Scientist: The target is bacterial peptide deformylase: MSEQPAATTEHPVAAWSEDDLGVEGRVLDVVRAPAVVLSTVGEPVDPCSPDSVQLAADLVATMRVSPGCVGLAAPQVGVSAQMFCVDVSEHPKTRGHHGTFVLCNAEVVASSRNEKAREGCMSVPDLTGDVKRASRLTVRGRLPGTGEEVEIETSAFEARALQHEIDHCQGLLFVDRAAGAHAIYSRKTYL

The starting minibinder is: MSSEEIATLKRLLEQLQESQEIIIKLLIEVQDSPDKKEREELFRVFKRLSKLIRLVARRLNGGSSFIDPEDSDSDDEDEEDEKYYF

Here is the predicted structure of the unmutated complex.
């Protein structure tokens, strides 16, 4: 059961607000494996810096124009930084979510219950894979702009998305998490 | 590290990336193949190259952060309920 409908009636403290940050996002190119930035541990960022605020806006803008994209990490746009955005609100398997948000320097502080499900990634566009992730998760990170530390307790598809994006910031792709070749599939046209 | 060693590692990284690009293309081509052993071998090569690229990139960048997902999520997940050391 989703613990909160708040993303539809009130935005969580993590929710993205371009008006509060005063910047306009730019649509960036998404890099593909095996670009080295995707295999590099991202640098921690100063969440309050203008560069971090601009990057946050760029990630959100890029995610929003990309069909089917529910998360995007800085390494996927060629920037070796610990920052990503997520919005799983439109995904049919989502059971609860926090709307659109960006986290800097995020880390998993609690996780439990493993669940296997299919993942895809804009940086590996020709493959999908079945990946085991925690289905209950608590992530701690900082908001771009204010630098406010937040903890997000989440589950199900949003928990999966967060782990996927945190992995990107650590130089990992979903293929690195797959149990074996039997878990990897060709990604055909399916829109 | 000397400037010569740095240049050598950068060249190695470039070569590993070129090899990985080829492996990705091969892995995509064989996903519809009935040859399970070939798919398994290419996947294993892909994962090993990915790990090597990460190690070389970390060496060049002086990073201390390290994540190694190798085999912690293998088919023996039940056995992985085992233990953690602090």
């Amino acid at each position: 059961m989703s613990e909160q409908p708040a993303a539809t009636t009130e935005h969580p403290v993590a929710a993205w607000s371009e008006d509060d940050l005063g910047v306009e996002g730019r649509v960036l190119d998404v890099v593909r494996a095996p670009a080295v930035v995707l295999s590099t541990v991202g640098e921690p960022v100063d969440p309050c810096s203008p560069d971090s605020v601009q990057l946050a806006a760029d990630l959100v803008a890029t995610m929003r124009v990309s069909p089917g994209c529910v998360g995007l990490a800085a390494p996927q746009v060629g920037v070796s930084a610990q920052m990503f955005c997520v919005d799983v609100s439109e995904h049919p398997k989502t059971r609860g979510h926090h709307g659109t948000f960006v986290l800097c320097n995020a880390e998993v502080v609690a996780s439990s219950r493993n669940e296997k499900a299919r993942e895809g990634c804009m940086s590996v566009p020709d493959l999908t894979g079945d990946v085991k992730r925690a289905s209950r998760l608590t992530v701690r990170g900082r908001l771009p702009g204010t630098g406010e530390e937040v903890e997000i307790e989440t589950s199900a598809f949003e928990a999966r998305a967060l782990q996927h994006e945190i992995d990107h910031c650590q130089g990992l792709l979903f293929v690195d998490r797959a149990a074996g070749a039997h878990a990897i599939y060709s990604r055909k046209t399916y829109l | 590290m000397s400037s010569e060693e740095i240049a050598t590692l950068k060249r190695l990284l470039e070569q590993l990336q070129e090899s990985q690009e080829i492996i990705i293309k091969l892995l995509i081509e064989v996903q519809d193949s009935p040859d399970k052993k070939e798919r398994e071998e290419l996947f294993r090569v892909f994962k090993r190259l990915s790990k090597l690229i990460r190690l070389v990139a970390r060496r060049l960048n002086g990073g201390s952060s390290f994540i190694d997902p190798e085999d912690s999520d293998s088919d023996d997940e039940d056995e992985e309920d085992e233990k953690y050391y602090f």

Colleague: All structures and outcomes here are computed predictions, untested by experiment.

Scientist: What do K47A and R54A, in the binder's second helix, do?

Colleague: Predicted binding is reduced, and no reliable pose emerges. Lys47 originally hydrogen-bonds to the backbone of the target's Asp176 and Ala178, while Arg54 forms a salt bridge with Asp176. Alanine can do neither, which may explain the loss.

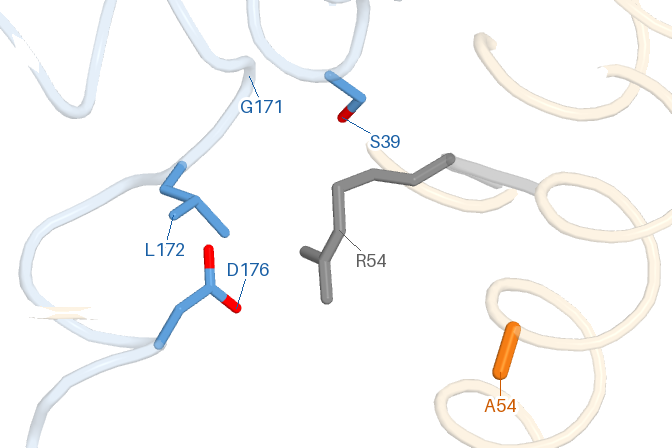
R54A overlaid on the earlier pose near target Ser39, Leu172 and Asp176, with the old side chain gray, the new orange and the target blue. Here and below, any dashes link polar atoms that lie close in one sampled model; the description keeps to bonds found in a majority of the models.

Scientist: What about I28A in the first helix, with Y84W in the tail?

Colleague: Predicted affinity is higher, making this the best design so far. Ala28 only grazes the target's Asp126 and Leu127, where isoleucine packed. Tyr84 had no stable contact, but tryptophan lies against the target's Gly68, Val70, Glu90, His91 and Pro92. Its broader ring may help, though neither replacement is tested alone.

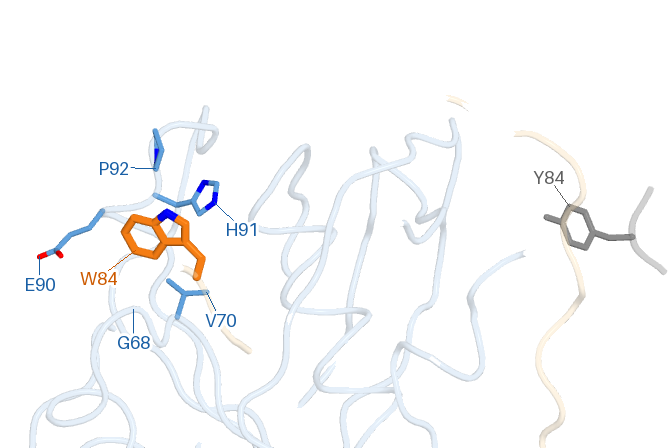
Y84W near target Val70, His91 and Pro92, with the old binder overlaid on the new pose.

Scientist: Building on that, how do I24V in the first helix and Y85Q in the tail fare?

Colleague: The design ranks far worse, with no dependable pose. Ile24 had touched the target's Ala33, while Tyr85 packed against its Cys121 and Met122 and hydrogen-bonded to Arg187. Both replacements shrink the packing surface, and either could be responsible.

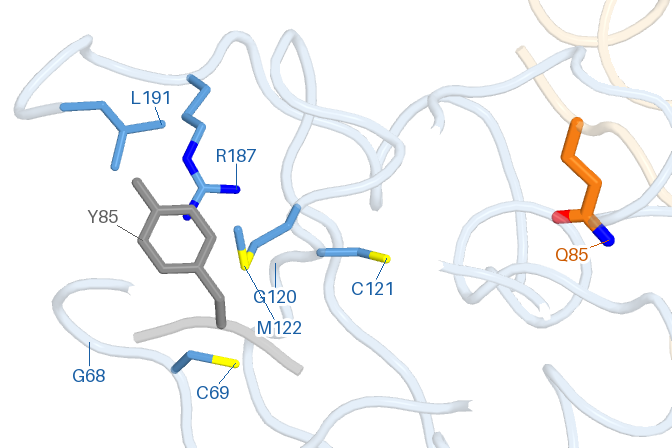
Y85Q overlaid on the earlier pose near target Cys121, Met122 and Arg187.

Scientist: And A57I in the second helix, with D76G in the tail?

Colleague: Predicted binding is greatly improved, and both carry forward. Ala57 hardly reached the target's Val36, Ser39 and Thr40, whereas isoleucine packs against all three, plausibly filling a gap. Binder position 76 only skims the target before and after, though glycine's flexibility could contribute.

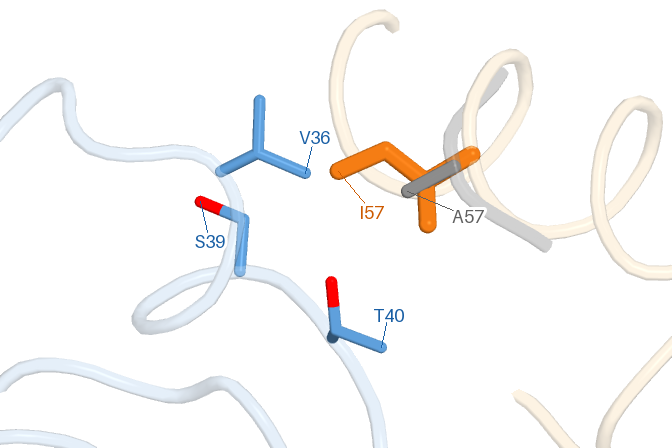
A57I beside target Val36, Ser39 and Thr40.

Scientist: What happens with I24W and F43M, one in each helix?

Colleague: Predicted affinity is much lower, and the pose becomes uncertain. In the best design so far, Ile24 meets the target's Val124 and Leu127, and Phe43 covers its Ala178, Gly180, Ala181 and Ile184. Tryptophan may crowd the first patch, or flexible methionine may cover the second less well than a flat ring.

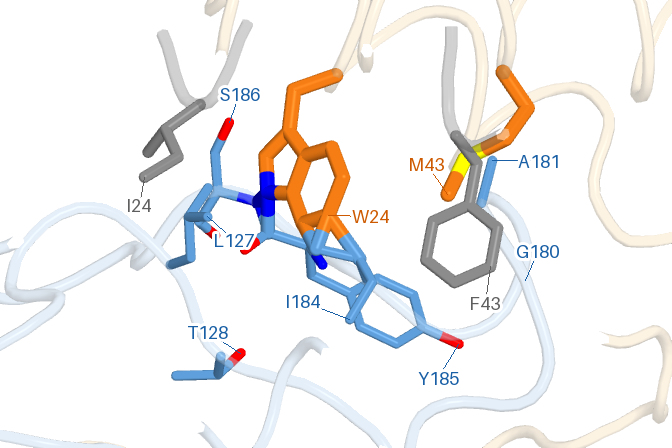
F43M and I24W near target Leu127, Ala181 and Ile184.

Scientist: Suppose we combine L13D in the first helix with E79Q and F86G in the tail?

Colleague: That is predicted to impair binding severely. Asp13 mostly loses leucine's contact with the target's Val36, and Gln79 adds only glancing contacts. The binder's terminal Phe86 sat among the target's Val70, Phe157, Ala161 and His164, while glycine makes only backbone hydrogen bonds. Emptying that pocket is a likely cost.

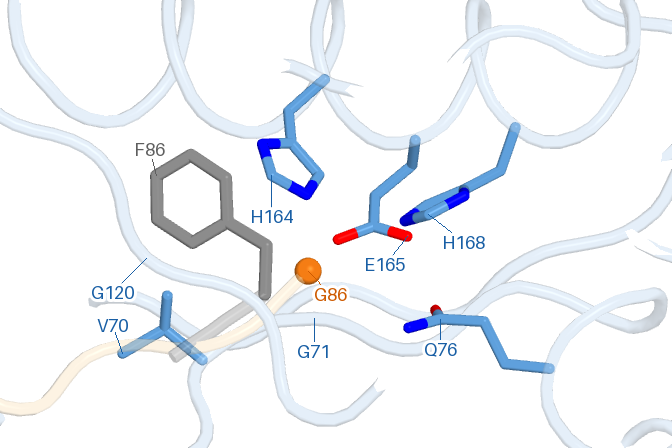
F86G near target Val70, Gln76, His164 and His168.

Scientist: How about A28L in the first helix with F86Q?

Colleague: This ranks far worse. Leu28 reaches the target's Asp126 and Leu127 instead of Ser186. Gln86 keeps much of phenylalanine's packing and hydrogen-bonds to the target's Gly120, but loses Val70. A polar amide may suit this pocket poorly, although the bulkier Leu28 could also be at fault.

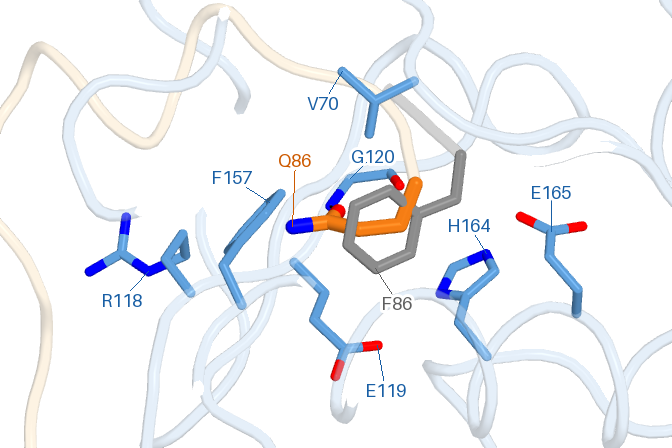
F86Q near target Val70, Gly120, Phe157 and His164.

Scientist: What of F43A, K47W and I57E, all in the second helix?

Colleague: Together they are predicted to be very harmful, leaving no credible pose. They remove the ring on the target's Ala181 and Ile184, take a positive charge from beside its Asp176, and put a negative one by its hydrophobic Val36. Any of these might matter.

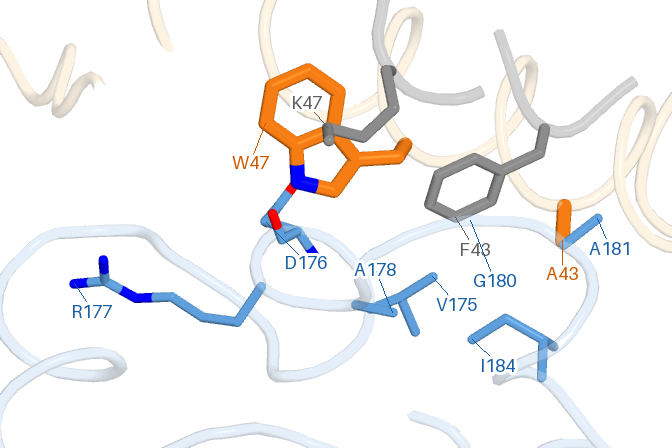
F43A and K47W overlaid on the earlier pose near target Asp176, Ala181 and Ile184.

Scientist: Next, S50T in the second helix, with S74T and Y85R in the tail?

Colleague: Predicted binding is sharply reduced. Thr50, like serine, just brushes the target's Asp176, and Thr74 loses a backbone hydrogen bond to its His182. Arg85 keeps the backbone bonds to the target's Gly68 and Val70 and adds a bond to Pro67, but gives up packing on Cys121 and Arg187. These contacts identify no single cause.

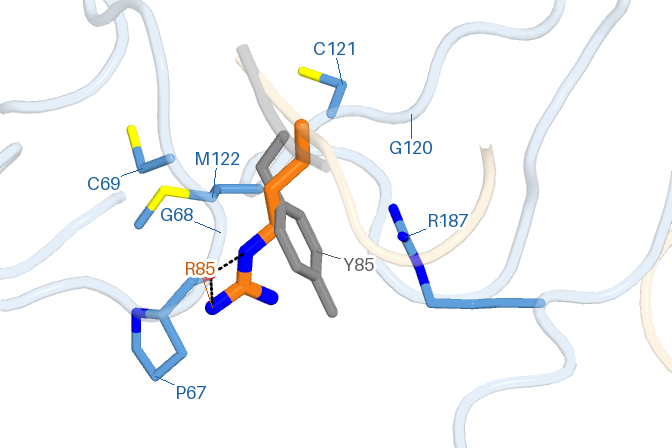
Y85R near target Pro67, Gly68, Met122 and Arg187.

Scientist: And L13V with I24M, both in the first helix?

Colleague: Predicted affinity is lower. The shorter Val13 scarcely reaches the target's Val36, and Met24 meets its Ala33 rather than Val124 and Leu127. The binder's Gln17 and Gln20 also lose interactions with the target's Pro34, suggesting the helix sits less snugly.

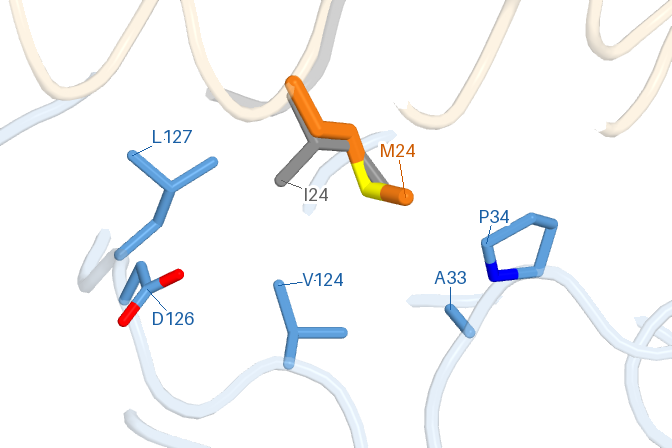
I24M near target Ala33, Val124 and Leu127.

Scientist: What do E79L and D81Y do in the tail?

Colleague: They are predicted to impair binding. Neither acidic residue had much contact, and both replacements merely graze the target's Arg118. Perhaps the tail loses attraction to this positively charged region while burying little hydrophobic surface in return.

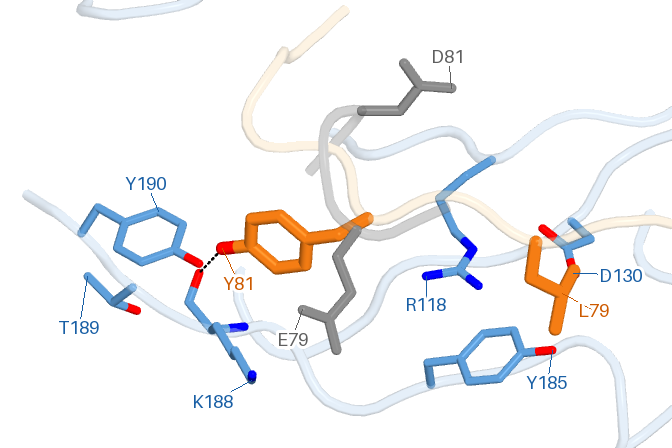
D81Y and E79L near target Arg118 and Lys188, with the old binder overlaid on the new pose.

Scientist: How does Q17K in the first helix fare with S65D in the loop after the helices?

Colleague: The pair ranks far worse. Lys17 packs against the target's Pro34 and Val36 but lacks glutamine's hydrogen bond to the Pro34 backbone. Binder position 65 has no lasting contact either way. The missing bond may matter, but hardly explains so large a drop.

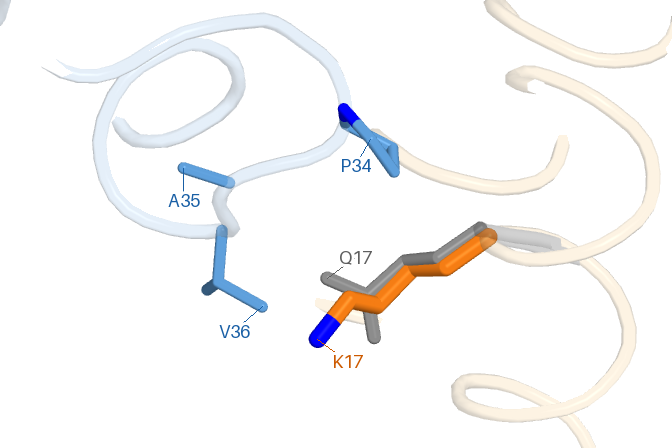
Q17K beside target Pro34, Ala35 and Val36.

Scientist: What about Q31A in the first helix, F46Y in the second, and Y85R again?

Colleague: Predicted binding is improved, so this becomes the best design so far. Ala31 keeps contact with the target's Tyr185 and adds Ser186. Tyr46 still packs on its Val175, and the new hydroxyl can account for an added hydrogen bond to Asp176. Arg85 again bonds to the target's Pro67 backbone and now touches Tyr190. Having appeared in both a loss and a gain, Y85R cannot be judged by itself.

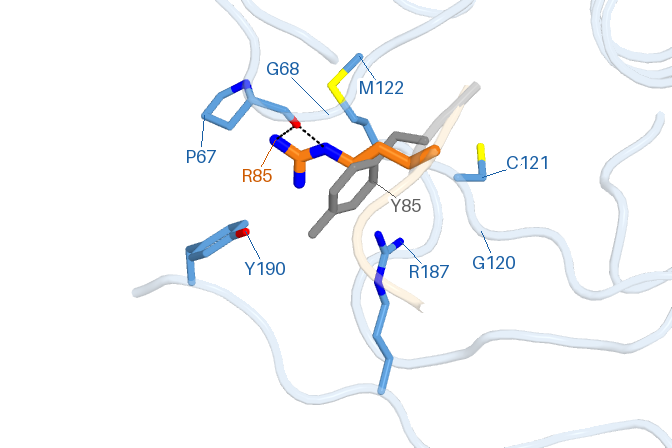
Y85R near target Pro67, Met122 and Tyr190.

Scientist: From there, what follows from F43Q in the second helix and E77D in the tail?

Colleague: Predicted affinity is much lower. The binder adopts a different pose, with neither new residue holding the target. Phe43's hydrophobic packing is gone, as is Glu77's salt bridge to the target's Lys116. Glutamine may be too polar, or aspartate too short.

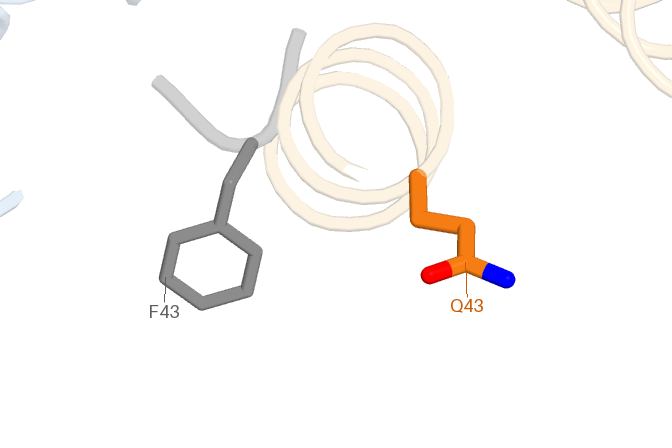
F43Q with the old binder overlaid on the new pose and no target residue near enough to draw.

Scientist: And E82Q with R85S, both in the tail?

Colleague: Predicted binding is about unchanged, so the best design so far stays. The pose shifts, Glu82's salt bridge to the target's Arg118 disappears, Ser85 makes no stable contact, and the binder's Trp84 loses some packing. The contacts don't explain why this costs so little.

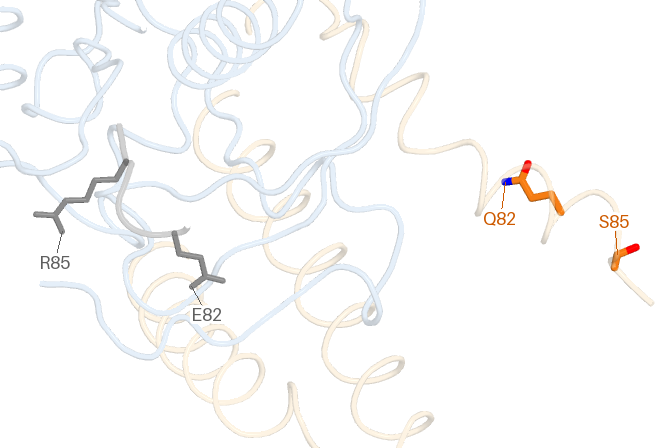
R85S and E82Q with the old binder overlaid on the new pose and no target residue near enough to draw.

Scientist: What about F43W in the second helix with W84Q in the tail?

Colleague: The pair is predicted to be essentially harmless, but is not carried forward. In a shifted pose, Trp43 still covers the target's Gly180, Ala181 and Ile184, suggesting another aromatic ring can serve there. Gln84 loses tryptophan's contacts, so either those are dispensable or Trp43 compensates.

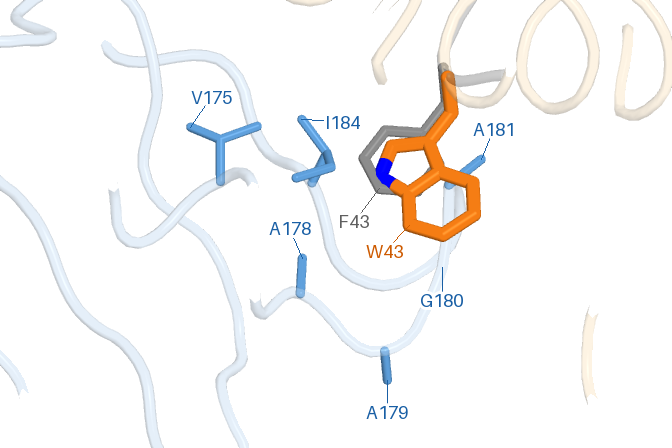
F43W near target Gly180, Ala181 and Ile184.

Scientist: Which design is best overall?

Colleague: The one from round 13, carrying I28A, Q31A, F46Y, A57I, D76G, Y84W and Y85R. It ranks far better than the start, with a confidently predicted interface: MSSEEIATLKRLLEQLQESQEIIIKLLAEVADSPDKKEREELFRVYKRLSKLIRLVIRRLNGGSSFIDPEDSDSDGEDEEDEKWRF

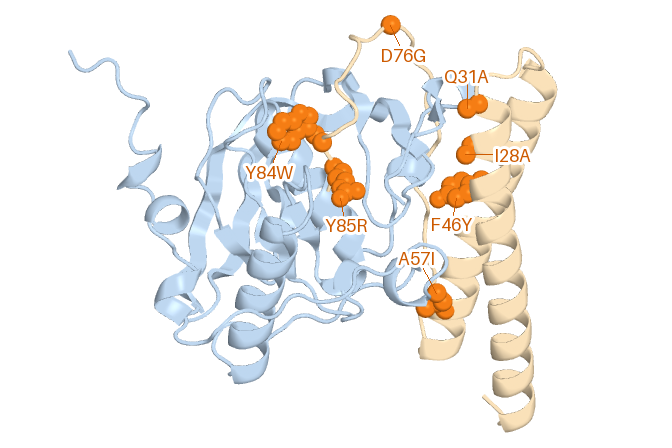
The final complex, with the target pale blue, the binder pale orange and side chains changed from the start as orange spheres.

Scientist: So what does this target want from a binder?

Colleague: Every round combines replacements, so individual preferences are inferences. The predictions favor hydrophobic anchors: an aromatic ring at binder position 43 over the target's Ala181 and Ile184, Phe86 in the pocket by its Phe157 and His164, Ile24 against its Leu127, and Ile57 against its Val36.

They also favor the binder's Tyr46, Lys47 and Arg54 around the target's Asp176, Gln17 bonding to its Pro34 backbone, and an acidic tail facing its Lys116 and Arg118. Small side chains are accommodated at binder positions 28 and 31, while 82, 84 and 85 seem more negotiable than their contacts suggest.

The predictions argue against losing the rings at binder positions 43 and 86, reshaping Ile24, placing acidic residues beside the target's Val36, or stripping the positive charges around its Asp176.